# Fitting a minibinder to a hydrophobic surface and a strand edge

This site poses two chemical problems at once. Its nonpolar side chains need partners of matching shape to shield them from water, while the backbone of a neighbouring strand needs precisely aligned hydrogen bonds. The target is a polyhydroxyalkanoic acid system family protein from a Hyphomicrobiales bacterium, and the binder is an 83-residue minibinder with three helices and a strand.

Target sequence: MPQPVTFTISHRLGKDEAARRLRKGFADLPTNFTPLFRINDQRWTGDRFDFSLSALAQLITGTVEVFDDNVRVELILPSLLARFASQIPGLIQREARLMLEKK

Starting binder: SSSEEKKEKLSALITFTIIGMIIYFLMEDDDDLEIEVEYDDYSEALKELEKELDKLVSKENKEELEKEIIELIKMAEELAKEN

All structures and binding outcomes here are computed, not measured. Each mutant is built on and compared with the reference, the best design so far. Residues belong to the binder unless marked as the target's.

## Mutant 1

Will Lys7Met, Asp41Asn and Tyr42Phe let the binder engage the target more strongly?

Yes, more strongly, by prediction. In the first helix, Lys7 only grazes target Gln58 and Ser79, whereas methionine packs against the former and makes a backbone hydrogen bond with the latter. In the loop after the strand, Asn41 gains a hydrogen bond to the backbone of target Pro4, plausibly because its amide is a donor that aspartate lacks. Neither ring at position 42 has a steady partner. All three swaps enter the reference.

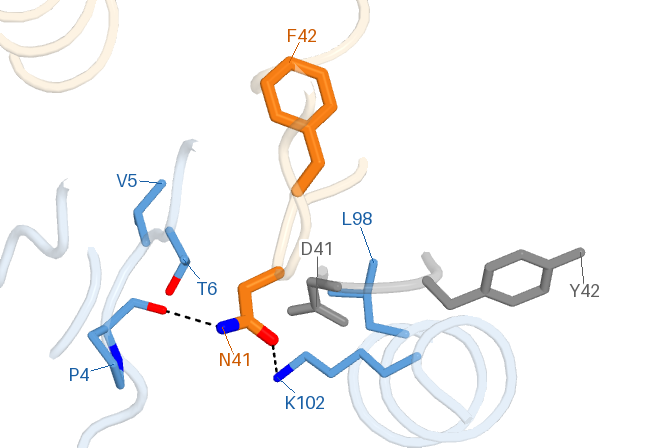
Asp41Asn and Tyr42Phe near target Pro4, Val5 and Thr6, with old side chains gray, new ones orange and target residues blue. The close-ups each come from a single predicted structure, whose polar contacts are dashed; only those that persist from model to model count as bonds in the text.

## Mutant 2

Is the Ile19Leu, Glu28Arg, Glu44Val and Leu53Ala mutant a stronger binder than the reference?

No, it is predicted to be far weaker, with no reliable bound arrangement. In the reference, Ile19 rests on target Phe7 and Val73, and Glu28 lies near target Arg20, Arg21 and Lys24, which could repel an arginine. Glu44 and Leu53 have little or no target contact, though shrinking the leucine might loosen the binder's own core.

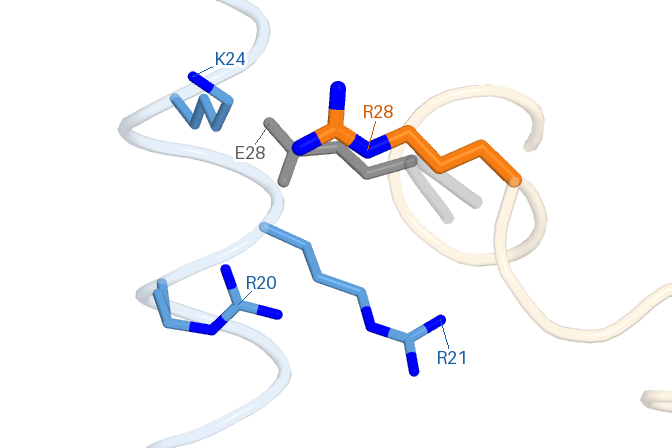
Glu28Arg beside target Arg20, Arg21 and Lys24.

## Mutant 3

Would adopting Leu10Phe, Phe25Trp and Glu38Arg improve on the reference?

No, the prediction is a setback. Phe25, in the first helix, nestles among target Leu22, Gly25, Phe26, Leu29 and Pro30. Tryptophan loses the proline contact, and the binder shifts, parting Tyr24 from target Phe33. The larger ring may fit less well. Phe10 adds target Ala55 to its contact with target Leu56, and Arg38 keeps the backbone pairing with target Thr8.

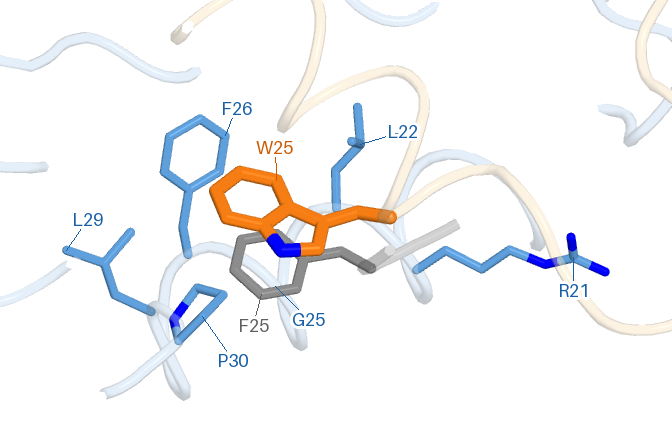
Phe25Trp among target Leu22, Gly25, Phe26, Leu29 and Pro30.

## Mutant 4

How does binding shift, if at all, with Glu8Tyr, Leu33Glu, Glu38Asn and Phe42Val?

Predicted binding shifts sharply downward. Tyr8 gives up a salt bridge to target Arg83, and Glu33 puts a charge where a loop leucine covered target Leu13, losing that contact. These losses seem likelier causes than Asn38, which still pairs with the backbone of target Thr8, or position 42, which remains unengaged.

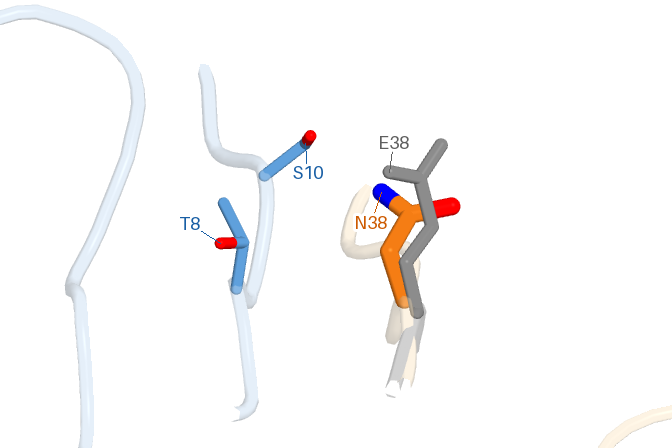
Glu38Asn beside target Thr8 and Ser10.

## Mutant 5

Do Ile22Met, Leu26Tyr and Ile73Phe sacrifice binding strength?

Yes, much of the predicted strength goes, and no convincing complex emerges. All three original residues sit on nonpolar surface: Ile22 on target Ile9, Phe26 and Val73; Leu26 on target Leu13, Ala18 and Leu22; and Ile73 on target Phe33 and Leu36. Longer or bulkier replacements may overcrowd these patches.

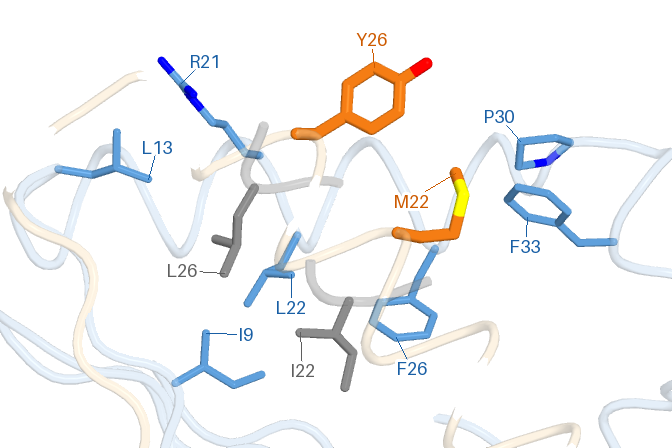
Leu26Tyr and Ile22Met overlaid on the reference pose, near target Ile9, Leu13, Leu22 and Phe26.

## Mutant 6

Will Tyr24Glu, Phe25Met and Ala80Ile give the binder a stronger hold?

No, its modelled hold is much weaker. Glu24 loses the tyrosine's packing against target Phe33, and Met25 no longer reaches target Leu29 or Pro30. Removing adjacent rings probably uncovers this hydrophobic stretch. In the third helix, Ile80 adds a contact with target Ala57, but the shifted binder loses the hydrogen bond from Glu66 to target Asn32.

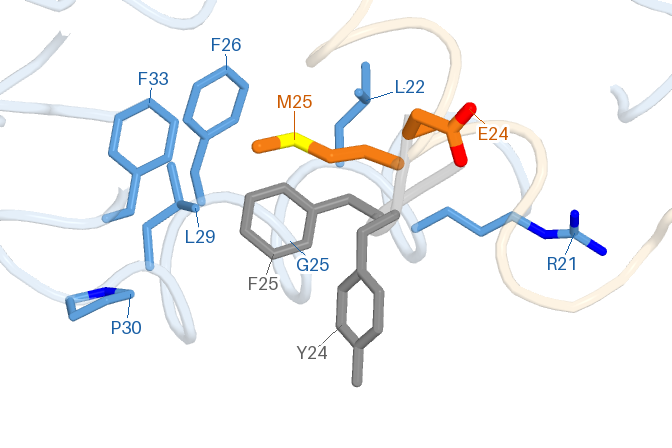
Phe25Met and Tyr24Glu near target Phe26, Leu29, Pro30 and Phe33.

## Mutant 7

Is the Asp30Ser, Glu36Phe and Asn41Ser mutant a stronger binder than the reference?

No, it is computed to be far weaker. Position 36 loses its backbone pairing with target Ser10, and Ser41 drops the bond to target Pro4, suggesting that the strand loosens at both ends. Phenylalanine has the same backbone groups as glutamate, so any effect it has on pairing is presumably indirect. Position 30 has no steady target contact either way.

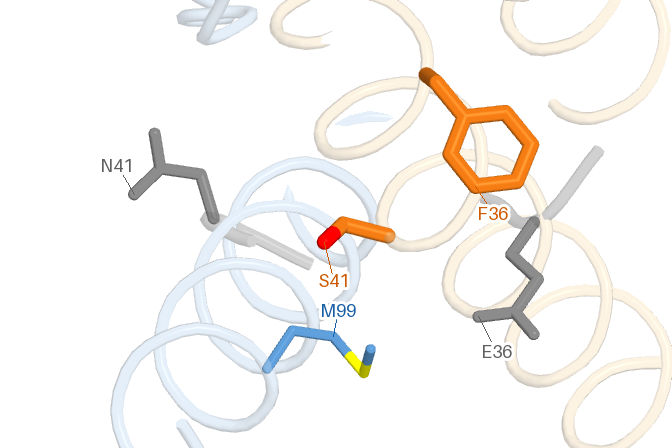
Asn41Ser and Glu36Phe, shown with target Met99.

## Mutant 8

Would replacing the reference with the Glu8Arg, Ile14Met and Ile23Met mutant be an improvement?

No, a large setback is predicted. Arg8 abandons the salt bridge to target Arg83, perhaps through repulsion, and lies against target Phe84 and Leu91. Met14 still meets target Ala55 and Ile60, and Met23 target Ile9, although flexible methionines may pay more to settle there. The binder also shifts, losing contacts with target Gln58.

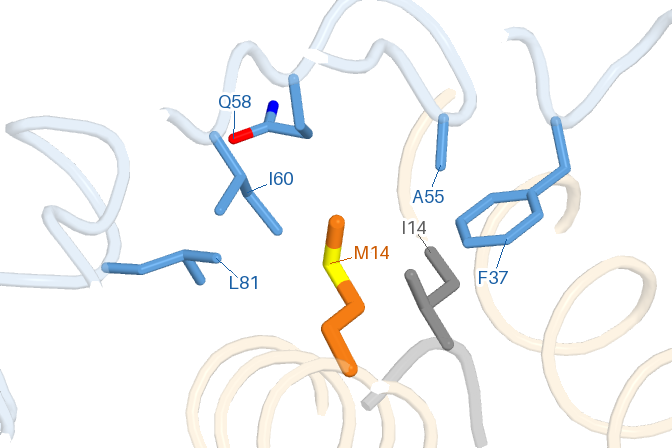
Ile14Met near target Ala55, Gln58 and Ile60.

## Mutant 9

Which way, if any, does binding move with Phe16Ala, Ile22Leu, Glu44Tyr and Ala45Gly?

Predicted binding stays about level, so the reference stands. Leu22 keeps the isoleucine's partners and adds target Val64, while Tyr44, in the second helix, newly reaches target Leu80 and Phe84. Losses elsewhere, including Thr15 against target Leu75, may offset these gains. Positions 16 and 45 have little or no contact to lose.

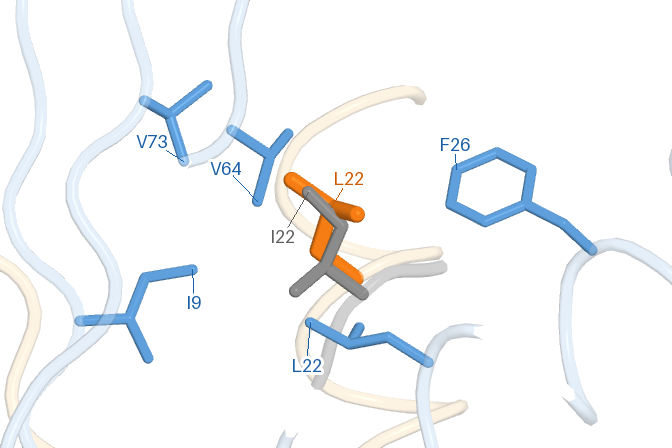
Ile22Leu among target Ile9, Phe26, Val64 and Val73.

## Mutant 10

Do Glu8Leu, Ile19Thr, Asp40Glu and Leu53Ala cost binding strength?

Yes, modelled strength falls. Leu8 cannot form the salt bridge to target Arg83, and Thr19 keeps target Phe7 but loses target Val73. Ala53 gives up a marginal touch on target Phe7. Glu40 gains a salt bridge to target Arg72 and packing against target Thr6, apparently too little to compensate.

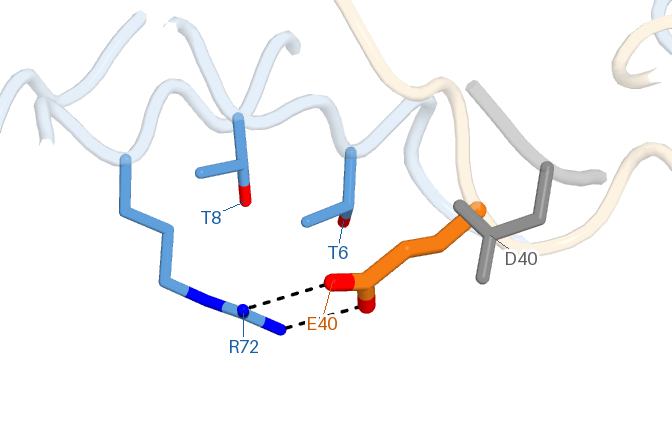
Asp40Glu beside target Thr6, Thr8 and Arg72.

## Mutant 11

Will Tyr24Met, Phe25Tyr, Leu26Ala and Ala76Thr let the binder engage more strongly?

No, far less strongly in the prediction, which cannot place the binder with confidence. Alanine is probably too short to replace Leu26 against target Leu13, Ala18 and Leu22. Tyr25 brings a hydroxyl to nonpolar surroundings, and Met24 removes the ring that meets target Phe33. Ala76 only brushes target Leu56 in the reference, making its swap a less obvious cause.

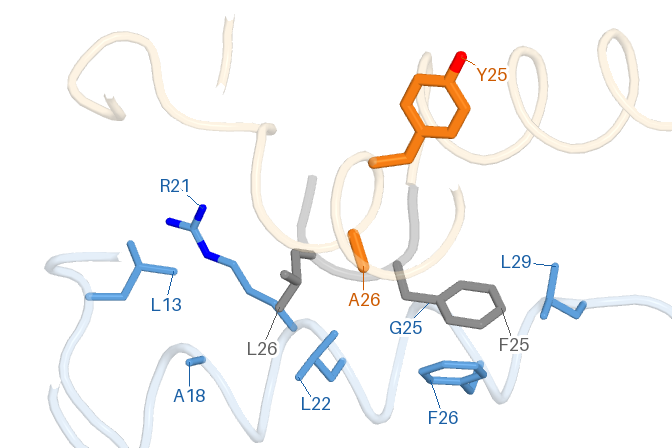
Leu26Ala and Phe25Tyr near target Leu13, Ala18, Leu22 and Phe26.

## Mutant 12

Do Glu8Ala, Ile14Phe and Ile35Leu make a stronger binder than the reference?

No, it is expected to be weaker. Phe14 keeps target Ala55 and Ile60 and adds target Leu56 and Leu81, while Leu35 settles against target Ile9 and His11. However, Ala8 trades the salt bridge to target Arg83 for contact with target Phe84, and the shifted first helix lets go of target Gln58 and Leu75. Extra local packing may come at the expense of the overall fit.

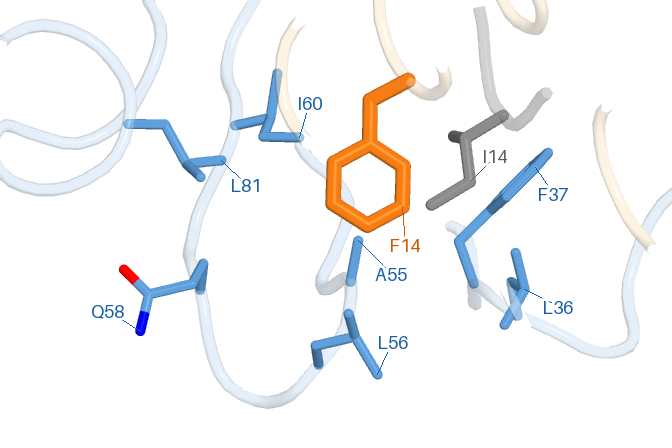
Ile14Phe among target Ala55, Leu56, Ile60 and Leu81.

## Mutant 13

Would taking up Ile19Thr, Ile35Val, Glu38Thr and Tyr39Phe improve on the reference?

Yes, an improvement is predicted, and all four swaps carry forward. Where Ile35 skims target Ile9 and Ser10, valine packs against both and forms a backbone hydrogen bond with target Leu98. Thr38 keeps its pairing with target Thr8 and adds target Gln93, while Phe39 stays on target Phe7. Valine and threonine favor extended backbones, which may steady the strand. Thr19 again loses target Val73, as in mutant 10, so it may simply be tolerated.

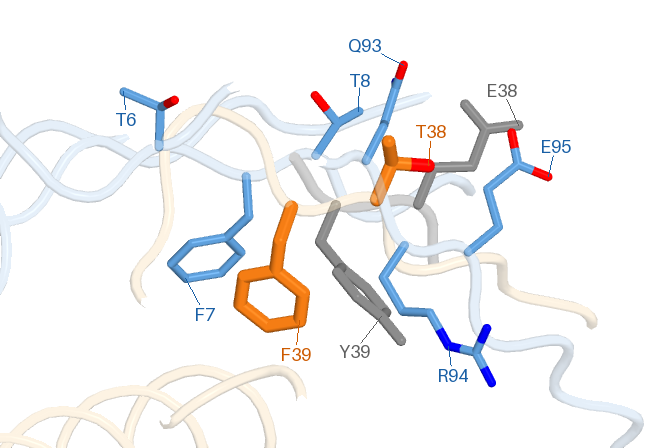
Glu38Thr and Tyr39Phe near target Phe7, Thr8 and Gln93.

## Mutant 14

How does binding shift, if at all, with Asp31Glu, Lys59Ala and Glu77Tyr?

Computed binding shifts upward, making this the new reference. In the third helix, Glu77 touches only target Leu56. Tyrosine also reaches target Ile88, Gln93, Ala96 and Leu100, and hydrogen-bonds to that glutamine's backbone. A ring with a polar tip plausibly suits this largely nonpolar patch, though the swap is not tested alone. Glu31 preserves a salt bridge to target Arg21, and Ala59 sheds only faint contacts.

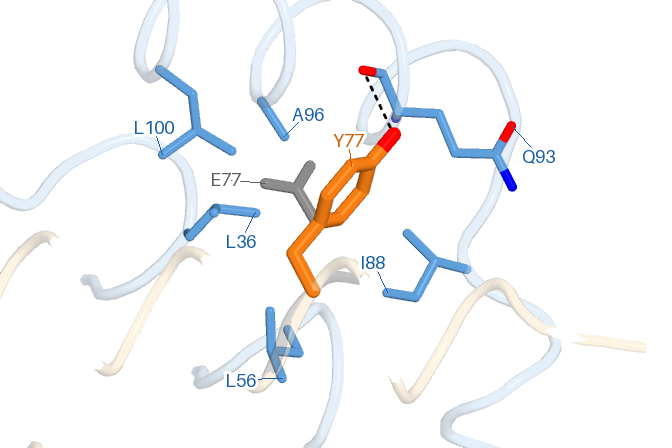
Glu77Tyr among target Leu56, Ile88, Gln93, Ala96 and Leu100.

## Mutant 15

Do Ser3Leu, Asp40Glu and Tyr77Glu sacrifice binding strength?

Yes, predicted strength drops steeply. Restoring glutamate at position 77 erases all the tyrosine's contacts, supporting the idea that the ring matters. Glu40 may contribute too: it keeps the backbone pairing with target Thr6 and the salt bridge to target Arg72, but loses a further hydrogen bond to that threonine. Position 3 stays out of the interface.

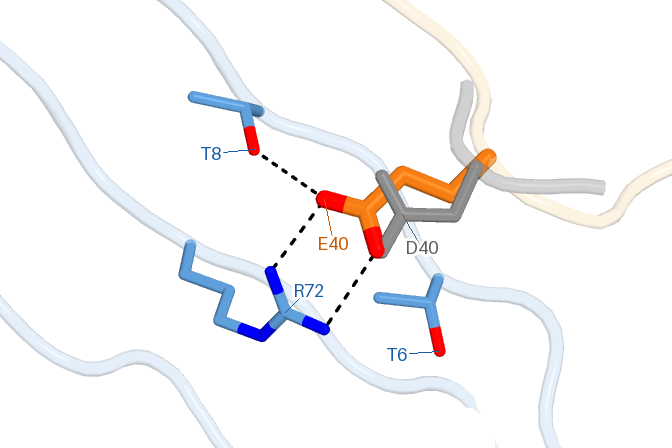
Asp40Glu with target Thr6, Thr8 and Arg72.

## Mutant 16

Will Tyr24Val, Leu26Phe, Glu31Tyr and Ile70Thr tighten the binder's hold?

No, the expected hold is far weaker, with no trustworthy pose. Valine removes the ring lying against target Pro30 and Phe33, and Tyr31 lacks the charge that pairs with target Arg21. Phenylalanine may be the wrong shape for the leucine's place by target Leu13, Ala18 and Leu22. Ile70 makes only glancing contacts in the reference.

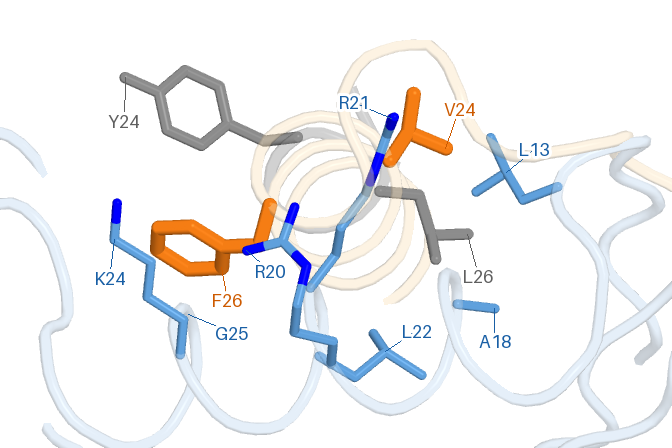
Leu26Phe and Tyr24Val overlaid on the reference pose, near target Leu13, Ala18, Arg21 and Leu22.

## Mutant 17

Is the Thr15Ile, Asp29Glu and Leu65Phe mutant a stronger binder than the reference?

No, it is modelled as much weaker. Thr15 sits on target Leu75, whereas isoleucine meets target Val5 and Leu77. The binder moves, separating Ile18 from target Leu53 and Tyr77 from target Gln93. Added bulk at position 15 may displace the helix. Positions 29 and 65 have no steady target partners, so the contacts cannot explain any part they play.

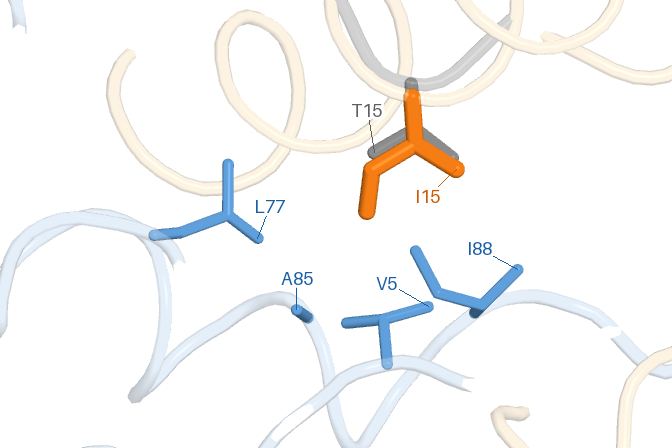
Thr15Ile near target Val5 and Leu77.

## Mutant 18

Would exchanging the reference for the Met7His, Met21Leu, Phe25Tyr and Tyr77Pro mutant be an improvement?

No, the predicted setback is large. Leu21 loses the methionine's contacts with target Leu29, Phe33 and Phe37, and Tyr25 loses target Leu22 and Leu29. Pro77 makes none of the tyrosine's contacts and may distort the third helix. Position 7 moves from target Ala82 to a backbone hydrogen bond with target Ser79, seemingly a small return for so much lost packing.

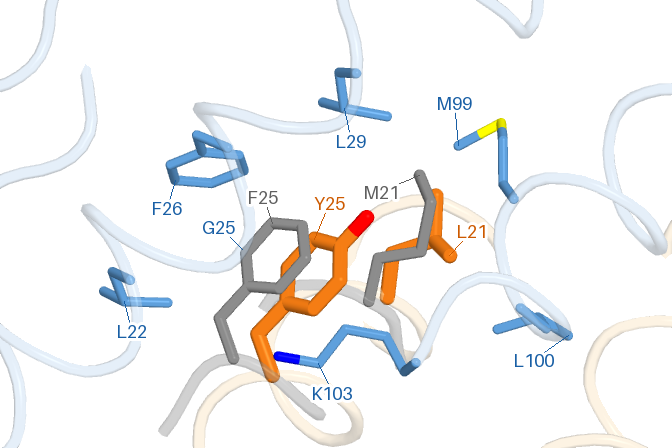
Phe25Tyr and Met21Leu near target Leu22, Gly25, Phe26 and Leu29.

## The resulting design

Mutant 14 is the best overall and is predicted to bind far better than the start. It carries Lys7Met, Ile19Thr, Asp31Glu, Ile35Val, Glu38Thr, Tyr39Phe, Asp41Asn, Tyr42Phe, Lys59Ala and Glu77Tyr.

Final sequence: SSSEEKMEKLSALITFTITGMIIYFLMEDDEDLEVEVTFDNFSEALKELEKELDKLVSAENKEELEKEIIELIKMAYELAKEN

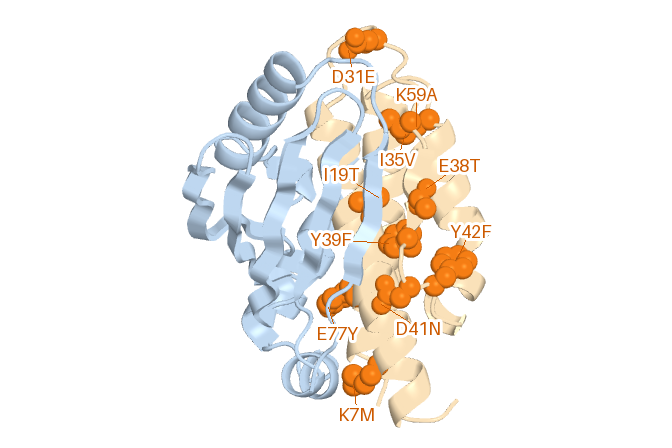
The whole final complex, with the target pale blue, the binder pale orange and side chains that differ from the start as orange spheres.

## What this target wants

Because every swap comes with others, the preferences at single positions are inferences. The predictions favor a closely fitted, largely nonpolar first helix, with Thr15, Ile18, Met21, isoleucine or leucine at 22, Tyr24, Phe25 and Leu26. Every mutant that alters positions 24 to 26 fares worse, whether the replacement is larger or smaller.

Along the target's strand from Thr6 to Ser10, they favor intact backbone pairing through positions 36, 38 and 40, with strand-friendly Val35 and Thr38, an aromatic ring at 39, aspartate at 40 and an amide at 41. They also favor acidic loop residues at 28 and 31 near target Arg21, and a tyrosine at 77 spanning the patch between target Leu56 and Leu100.

The predictions argue against positive charge at 28, a charge in place of Leu33, and glutamate or proline at 77. Replacing Glu8 accompanies only losses, although its salt bridge is absent from the final model. Above all, they discourage adding bulk or removing rings where the nonpolar surfaces already fit.